How does a binder hold a surface where oily side chains lie among charges of both signs? Burying the oily groups is favorable, but a charge that loses its water needs a partner in return. That is the problem posed by this site on a RelE family toxin from a type II toxin-antitoxin system of Ferroplasma acidiphilum.

The target's sequence is: MTFEIVLTNEAENFIKKCDKDIRNRILKSIRRLEDDPEIEKPLTSILTGLWSLRIVDYRAIYQIKNNKLTVVVIKIGHRKNVY

The starting binder, a 126-residue nanobody, is: QVQLVESGGGLVQAGGSLRLSCAVSGRTSSIRTMGWFRQAPGKEREFVATINWSGGTTLYADSVKGRFTISRDTAKNMVFLQMNSLKIEDTALYYCAVARSNFLAAFAEGEGIDYWGQGTQVTVSS

Computed backbone of the complex, before any changes:
């Protein structure tokens, strides 16, 4: 089952500011969610309903919309600042 | 196993319009995203526009927003680029490209593109 991946404007803006090498690594890692959106464990507490993809020093926060077969990447940031 | 044939290029005055076509043939059942790139002499190939095949969601480069429109005909396996208000800076070889992924933002960065066309020349004169 294959999910469509959609980035918010905030996530797109972050990627545009990245160096090419970092941008390509982030995009390649996010593309893995297309086939396996539950590759990571879900977040808990006030972040329930969200997921975090680990990308070296970066994190991508995303939602899984199972009924629409869509992954919405909400925010991307450095692991210490993204939450 | 997938062939892409572009057409519709040519010479046009600034402010004019052209419509590019890309016919997609072969083993097309796995293709999810289609789009256009362009390359001007001495420059790197750059993204122009992309469209999700099934849902029709689009993404455009900032330099062409409001002037260019991508569309597709799923029955004929064709993708189109309507180019309006053309500028001298739009002069380039325009390439059709396709991918098996649904990730438009990756497509726009050239990540995961599976097949490229040979290109059609667009020349905008003053």
């Amino acid at each position: 089952m294959t999910f469509e991946i959609v980035l918010t404007n905030e996530a797109e803006n972050f990627i545009k500011k990245c160096d090419k090498d970092i941008r390509n690594r982030i995009l390649k890692s996010i593309r893995r969610l297309e086939d396996d959106p539950e590759i990571e464990k879900p977040l808990t507490s006030i972040l329930t309903g969200l997921w975090s993809l680990r990308i070296v020093d970066y994190r991508a926060i995303y939602q899984i919309k199972n009924n629409k077969l869509t992954v919405v990447v909400i925010k991307i940031g450095h692991r210490k600042n993204v939450y | 196993q997938v062939q892409l044939v572009e057409s519709g290029g040519g010479l046009v005055q600034a402010g004019g319009s052209l419509r590019l076509s890309c016919a997609v043939s072969g083993r097309t059942s796995s293709i999810r995203t289609m789009g256009w790139f362009r390359q001007a002499p001495g420059k790197e190939r750059e993204f122009v526009a992309t469209i999700n095949w099934s849902g029709g969601t689009t993404l455009y480069a900032d330099s062409v927003k409001g002037r260019f429109t991508i569309s597709r005909d799923t029955a004929k396996n064709m993708v189109f680029l309507q180019m309006n208000s053309l500028k001298i800076e739009d002069t380039a070889l325009y390439y059709c490209a396709v991918a098996r992924s649904n990730f438009l933002a990756a497509f726009a960065e050239g990540e995961g593109i599976d097949y490229w066309g040979q290109g059609t020349q667009v020349t905008v004169s003053s």

All structures and binding effects here come from computation, and none has been measured. Residues are numbered sequentially along each chain, with no antibody numbering scheme. Each design makes one substitution in the current lead, the best binder so far, within the binding loops CDR1, CDR2 and CDR3.

## Tyrosine at 105

Is predicted binding diminished by A105Y? No, it is about the same. In CDR3, Ala105 rests against Leu7 on a target strand. Tyrosine keeps that contact and also reaches the target's Glu12, so there seems to be room for a ring but little reward for it. Alanine stays.

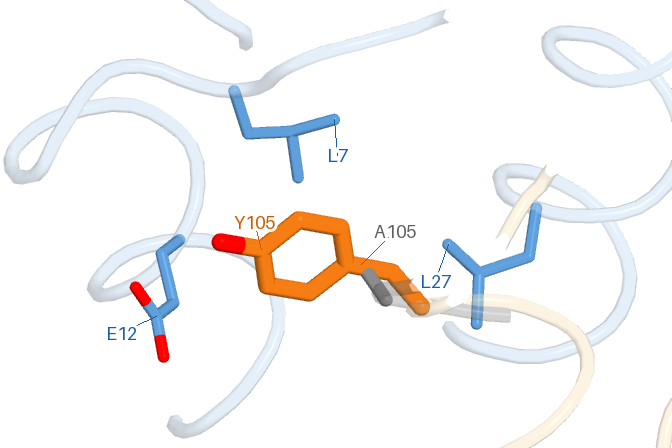
A105Y, with the old side chain in gray, the new one in orange, and target residues Leu7, Glu12 and Leu27 in blue. These views use one predicted model apiece and draw its polar contacts as dashes; some don't hold up in repeat predictions, and the text doesn't count them.

## Proline at 102

Up, down or flat: where does predicted binding go after N102P? Down. Asn102 of CDR3 lies against the target's Glu4, and its backbone hydrogen-bonds to the target's Glu34. With proline, no reliable binding arrangement emerges. Proline has no backbone NH to donate and restricts a loop's shape, either of which could explain the decline.

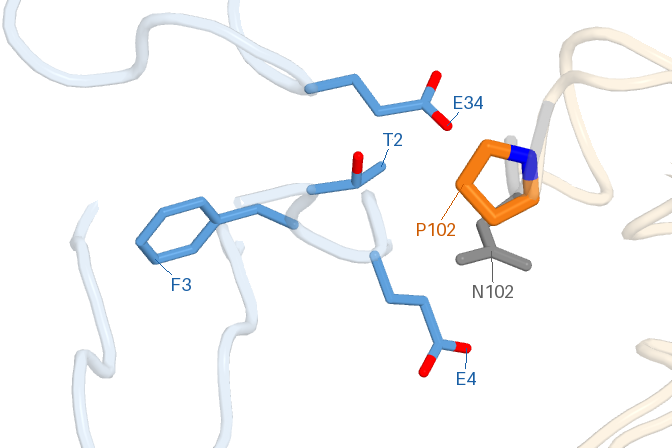
N102P, laid onto the earlier design's pose, beside target residues Thr2, Phe3, Glu4 and Glu34.

## Glutamine at 52

If we introduce N52Q, should we expect the binder to improve? No, expect a decline. Asn52 in CDR2 only grazes the target's Glu4, yet lengthening it by one methylene leaves the binder's placement uncertain. So faint a contact does not explain the loss.

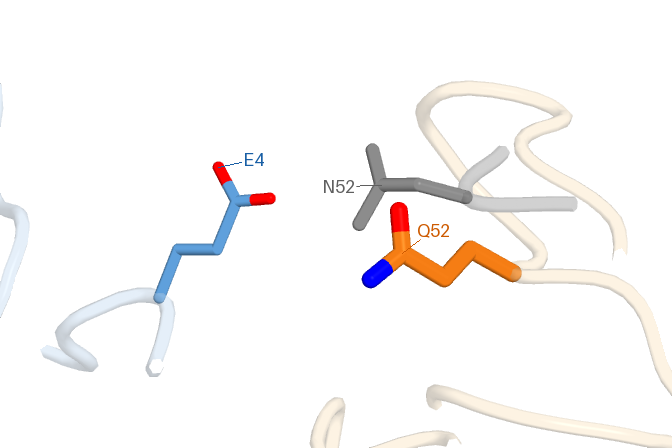
N52Q beside the target's Glu4.

## Threonine at 102

Does N102T diminish modelled binding? No, it is essentially unchanged. Threonine gives up the packing that Asn102 has with the target's Glu4, but keeps the backbone hydrogen bond to the target's Glu34 and bonds to it through the side chain too. The trade appears even, and the starting binder remains the current lead.

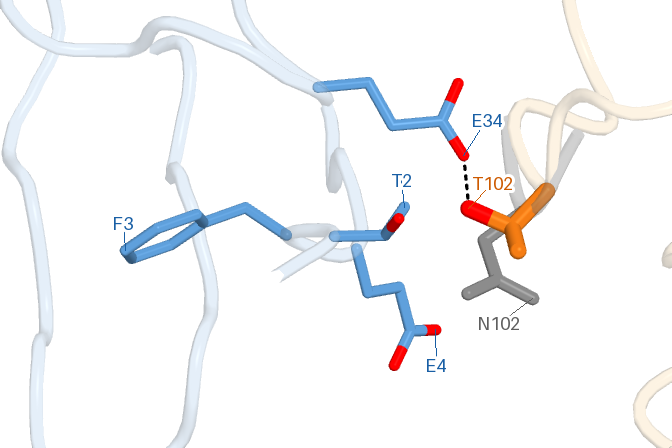
N102T with target residues Thr2, Phe3, Glu4 and Glu34.

## Arginine at 55

Is computed binding up, down or flat after G55R? Up. Gly55 in CDR2 has no lasting contact with the target. Arginine lies along the target's Glu4, forms a salt bridge with it, and hydrogen-bonds to the target's Thr70 and Lys68 backbone. The binder's Asn102 also gains a backbone-to-backbone hydrogen bond with the target's Ile5.

A long, positive side chain rich in hydrogen-bond donors plausibly suits these strands, which offer a carboxylate and other oxygen acceptors. This design becomes the current lead.

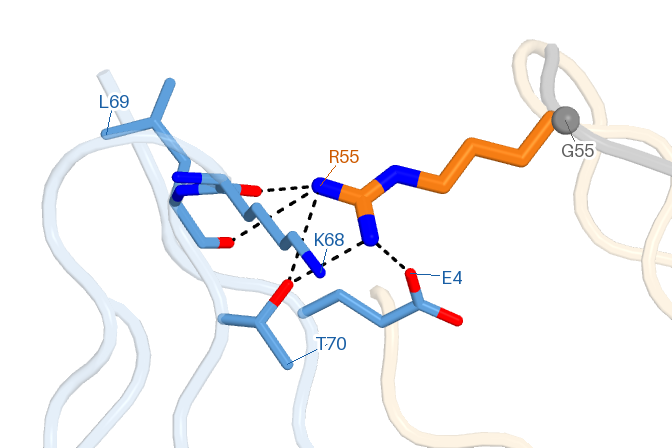
G55R with target residues Glu4, Lys68, Leu69 and Thr70.

## Valine at 101

Should we expect an improvement from S101V? No, expect a steep decline. Ser101 in CDR3 sits against Arg31 and hydrogen-bonds to Glu34, both on a target helix. The valine variant has no dependable docking position. Valine cannot replace the hydroxyl's bond, and its branched, oily side chain probably fits poorly beside those charges.

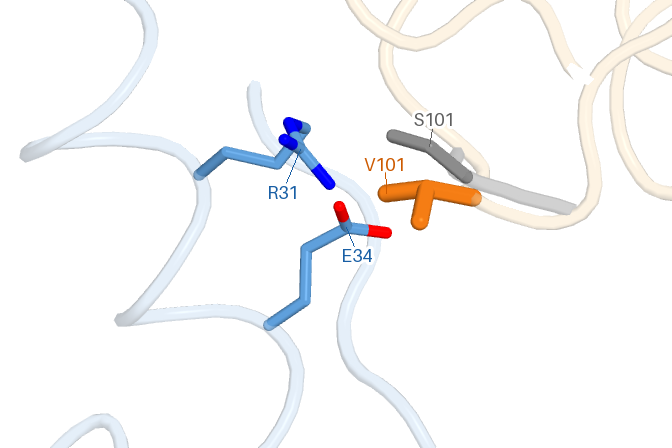
S101V, superimposed on the earlier design's pose, with the target's Arg31 and Glu34.

## Glutamate at 102

Is predicted binding diminished in the N102E variant? Yes, greatly. In the current lead, Asn102 touches the target's Glu4 and makes backbone hydrogen bonds with its Ile5 and Glu34. With glutamate, the complex cannot be modelled with confidence. Since neutral threonine is tolerated here in the starting binder, repulsion from the target's neighboring glutamates is a likely cause.

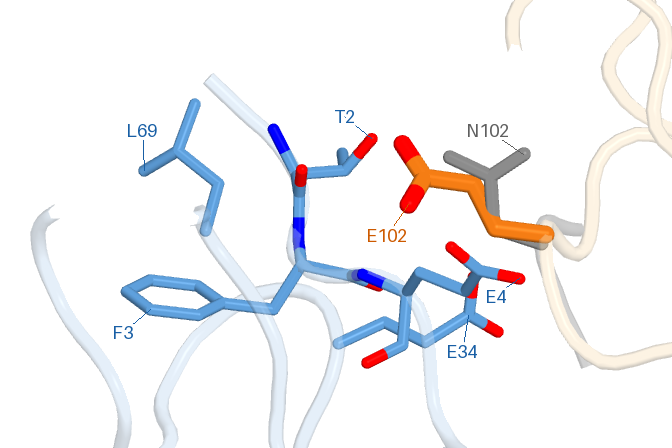
N102E, laid onto the earlier design's pose, among target residues including Glu4, Glu34 and Leu69.

## Arginine at 101

Does S101R send predicted binding up, down or nowhere? Far down. Serine's contacts with the target's Arg31 and Glu34 give way to an unsettled complex. Arginine could in principle pair with Glu34, but it also brings bulk and positive charge next to Arg31. Taken with valine, this suggests that the position needs something small and polar.

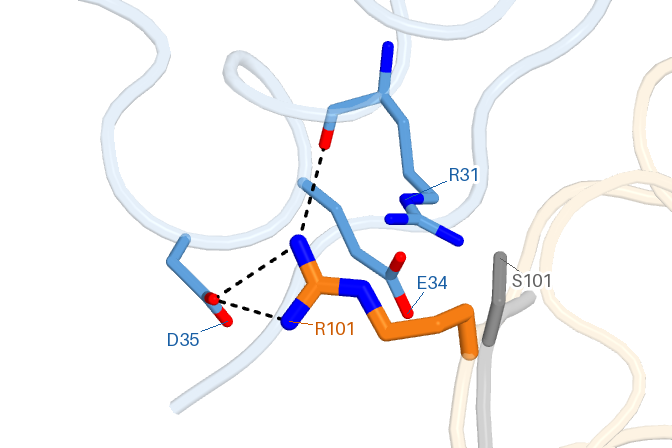
S101R with target residues Arg31, Glu34 and Asp35.

## Arginine at 112

If we make G112R, should the binder improve? No, a large decline is expected. Gly112 in CDR3 just brushes the target's Arg31, and the variant finds no convincing fit. The new arginine may be repelled by Arg31, or the loop may need a backbone shape that only glycine adopts easily.

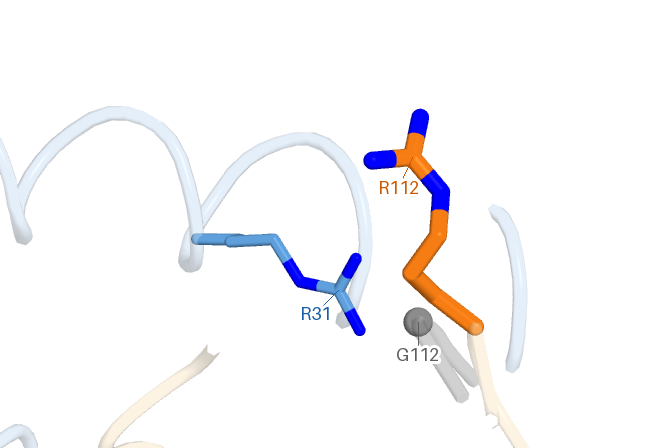
G112R beside the target's Arg31.

## Tryptophan at 103

Is modelled binding diminished by F103W? Yes, severely. Phe103 of CDR3 nestles between the target's strand residues Ile5 and Leu7 and its helix residues Leu27, Ile30 and Arg31. With tryptophan, the binder has no well-defined seat. The likely reason is that this largely hydrophobic pocket fits a phenyl ring and cannot take the larger indole.

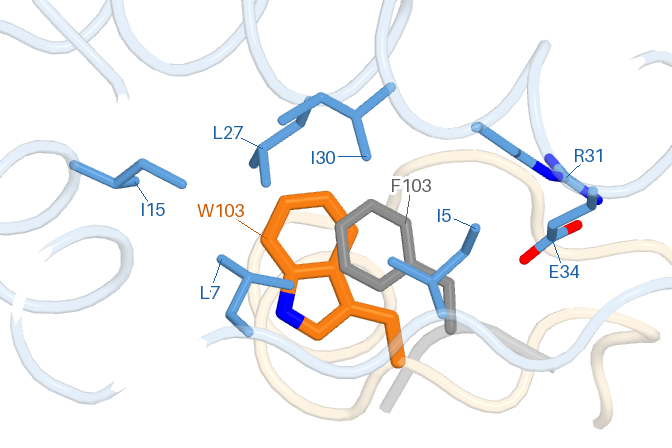
F103W among target residues including Ile5, Leu7, Leu27, Ile30 and Arg31.

## Leucine at 32

Up, down or flat: what is predicted for binding after R32L? Flat. The binder's Arg32, in CDR1, skims the target's Thr2, and leucine settles more fully against it. Packing on a small polar residue near the end of the chain apparently adds little, so arginine stays.

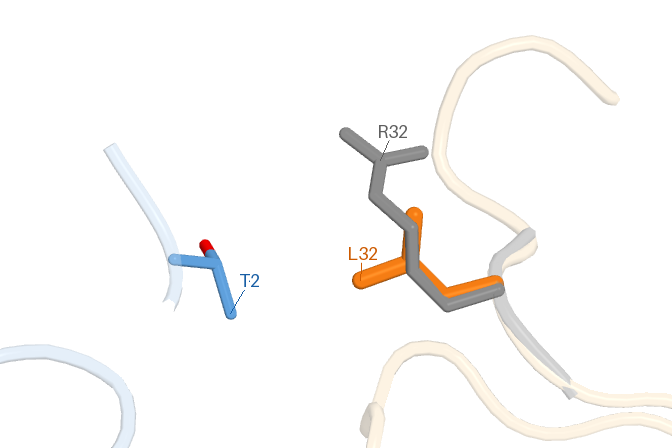
R32L beside the target's Thr2.

## Serine at 106

Would we expect A106S to improve the binder? No, expect a sharp decline. Ala106 in CDR3 makes only glancing contact with the target's Leu27, yet the serine variant cannot be placed reliably. A hydroxyl may be costly to bury beside leucine, though that light contact hardly accounts for so large an effect.

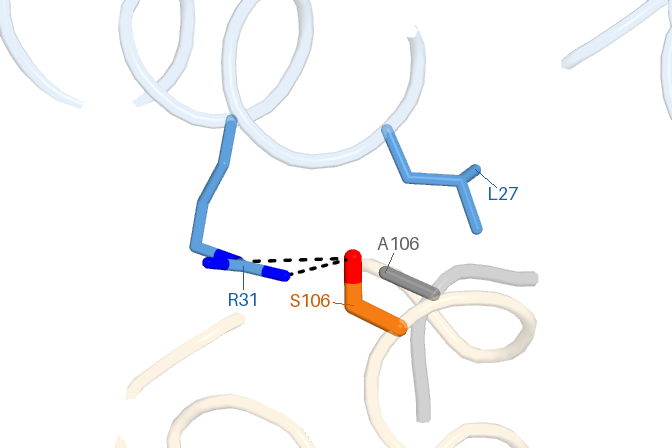
A106S with the target's Leu27 and Arg31.

## Lysine at 109

Does E109K diminish computed binding? Yes, by a wide margin. Glu109 in CDR3 lies against the target's Arg23 and Leu27 and forms a salt bridge with Arg23. Lysine yields no trustworthy model of the complex. Reversing the charge presumably turns attraction into repulsion, in a region that also holds the target's Lys16.

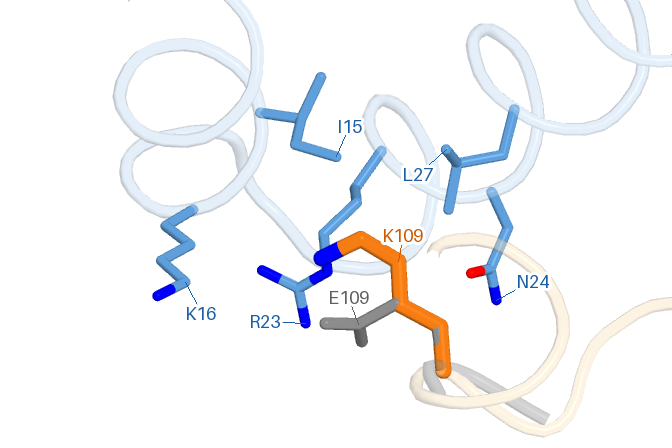
E109K, overlaid on the earlier design's pose, with target residues Ile15, Lys16, Arg23, Asn24 and Leu27.

## Tyrosine at 103

After F103Y, is predicted binding up, down or flat? Steeply down. Phenylalanine sits among the target's Ile5, Leu7, Leu27, Ile30 and Arg31, whereas tyrosine leaves the binding mode in doubt. Its hydroxyl probably lacks either space or a hydrogen-bond partner. As with tryptophan, being aromatic is not enough.

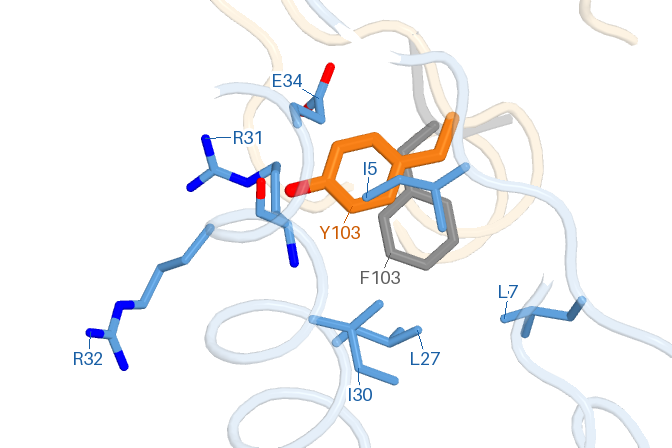
F103Y, laid onto the earlier design's pose, among target residues including Ile5, Leu7, Leu27, Ile30 and Arg31.

## Asparagine at 55

If we introduce R55N, should we expect better binding? No, expect a decline. Arg55's salt bridge to the target's Glu4 and hydrogen bonds to its Lys68 and Thr70 shrink to a passing touch on Glu4. The binder's Asn102 also loses its contacts with the target's Glu4 and Ile5. Polarity alone seems insufficient without arginine's reach or charge, and Arg55 stays.

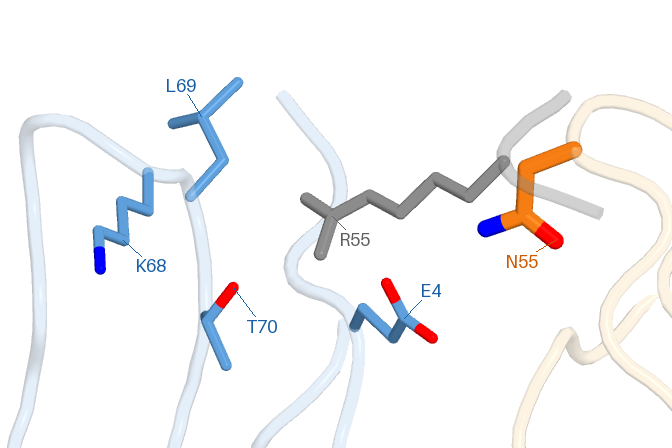
R55N with target residues Glu4, Lys68, Leu69 and Thr70.

## Phenylalanine at 109

Is predicted binding diminished in the E109F variant? No, it is enhanced. The salt bridge to the target's Arg23 disappears, but phenylalanine still lies against Arg23 and Leu27 and extends to the target's Ile15 and Lys16. The binder's Ala106 now settles against Leu27 as well.

Lysine and arginine have hydrocarbon stems beneath their charged tips, and with isoleucine and leucine these can make a good bed for a ring. Covering it appears to be worth more than the salt bridge. The current lead now carries G55R and E109F.

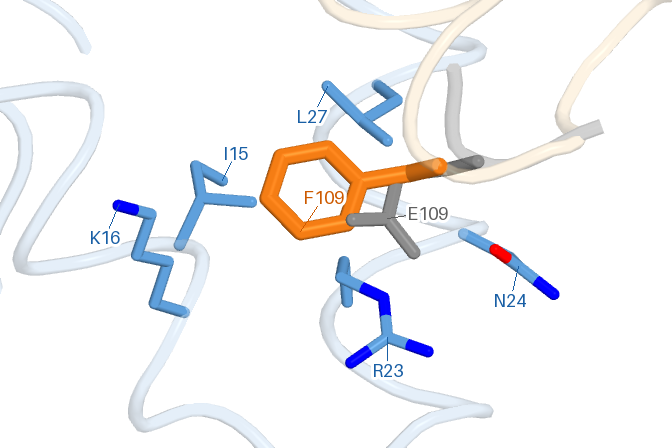
E109F with target residues Ile15, Lys16, Arg23, Asn24 and Leu27.

## Leucine at 107

Up, down or flat: how does modelled binding move with F107L? Down. Neither side chain at this CDR3 position keeps contact with the target, so the contacts offer no explanation. Phe107 may support the loop's shape from within the binder, and it is retained.

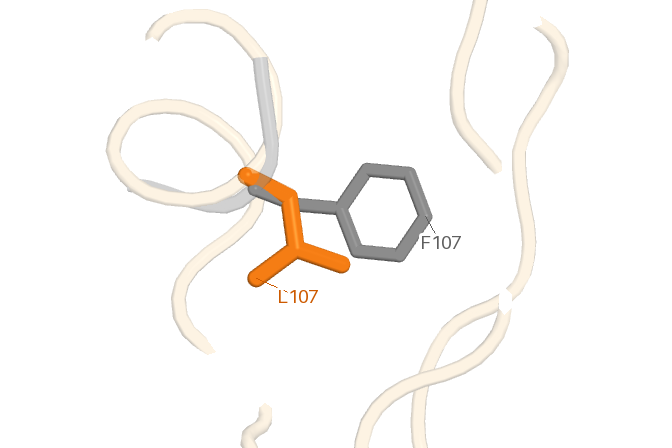
F107L, with no target residue near enough to be drawn.

## Alanine at 33

Should we expect the binder to improve with T33A? Yes, improvement is expected. Neither threonine nor alanine at this CDR1 position engages the target, but contacts shift elsewhere. The binder's Arg32 gains salt bridges with the target's Glu34 and Asp35, and the binder's Asn52 gains a hydrogen bond to the target's Glu4. In exchange, the binder's Arg55 lets go of the target's Thr70, and Asn102 of the binder loses the target's Glu4 and Ile5.

The effect looks indirect, with the smaller side chain perhaps letting the loops resettle. T33A joins G55R and E109F in the current lead.

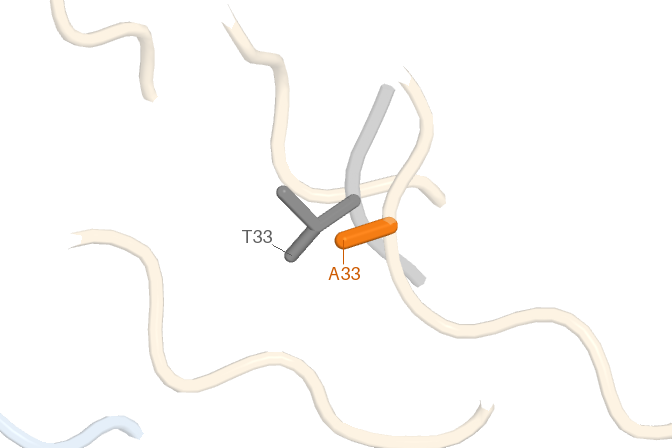
T33A, with no target residue close enough to be shown.

## Tyrosine at 105 in a new setting

Does A105Y diminish predicted binding when made in the current lead? No, it again stays about level. Tyrosine keeps alanine's contact with the target's Leu7 and adds its Glu12 and Ile15. The binder's Arg32 gains a hydrogen bond to the target's Thr2, while the binder's Phe109 loses touch with the target's Lys16. Gains and losses may cancel, and Ala105 stays.

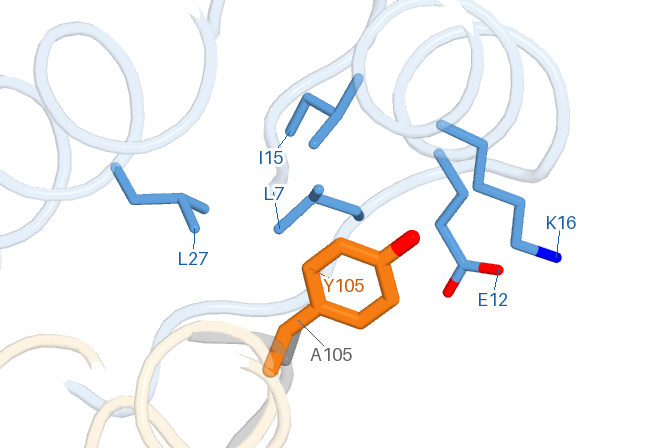
A105Y with target residues Leu7, Glu12, Ile15, Lys16 and Leu27.

## What this target wants

The best design overall combines T33A, G55R and E109F, and is predicted to bind far better than the starting nanobody.

Its sequence is: QVQLVESGGGLVQAGGSLRLSCAVSGRTSSIRAMGWFRQAPGKEREFVATINWSRGTTLYADSVKGRFTISRDTAKNMVFLQMNSLKIEDTALYYCAVARSNFLAAFAFGEGIDYWGQGTQVTVSS

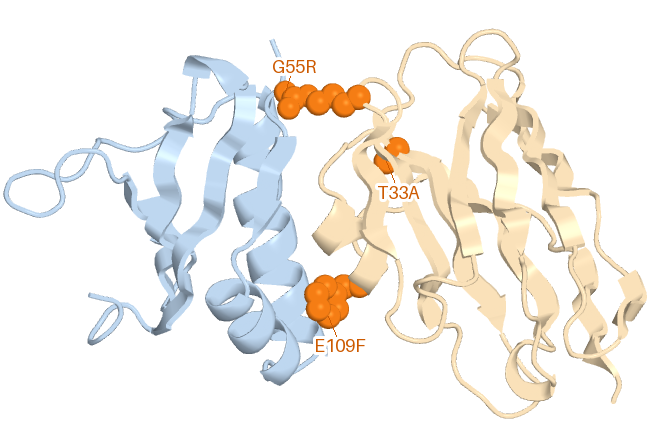
The whole final complex, with the target in pale blue, the binder in pale orange, and side chains that differ from the start as orange spheres.

What, then, do the predictions favor? At the center, they favor closely fitted hydrophobic residues in CDR3. Phe103 fills the space between the target's strand and helix, and Phe109 covers the target's Ile15, Lys16, Arg23 and Leu27. Beside them, the binder's Ala105 and Ala106 meet the target's Leu7 and Leu27.

Around that center, they favor partners for the target's charges. Its Glu4 is met by a long, positive Arg55, with hydrogen bonds from the binder's Asn52 and Thr57. Its Glu34 is met by a small, polar Ser101 and the backbone of position 102, and its Arg31 by the binder's Glu111. With alanine at 33, the binder's Arg32 also pairs with the target's Glu34 and Asp35.

The predictions disfavor placing like charges together, as glutamate at 102, lysine at 109 and arginine at 101 or 112 would. They also disfavor tryptophan or tyrosine at 103, valine at 101, proline at 102 and asparagine at 55, while a larger side chain at 105 earns nothing. Even positions with little or no target contact can be sensitive, so the predictions favor keeping the binder's Asn52, Ala106, Phe107 and Gly112.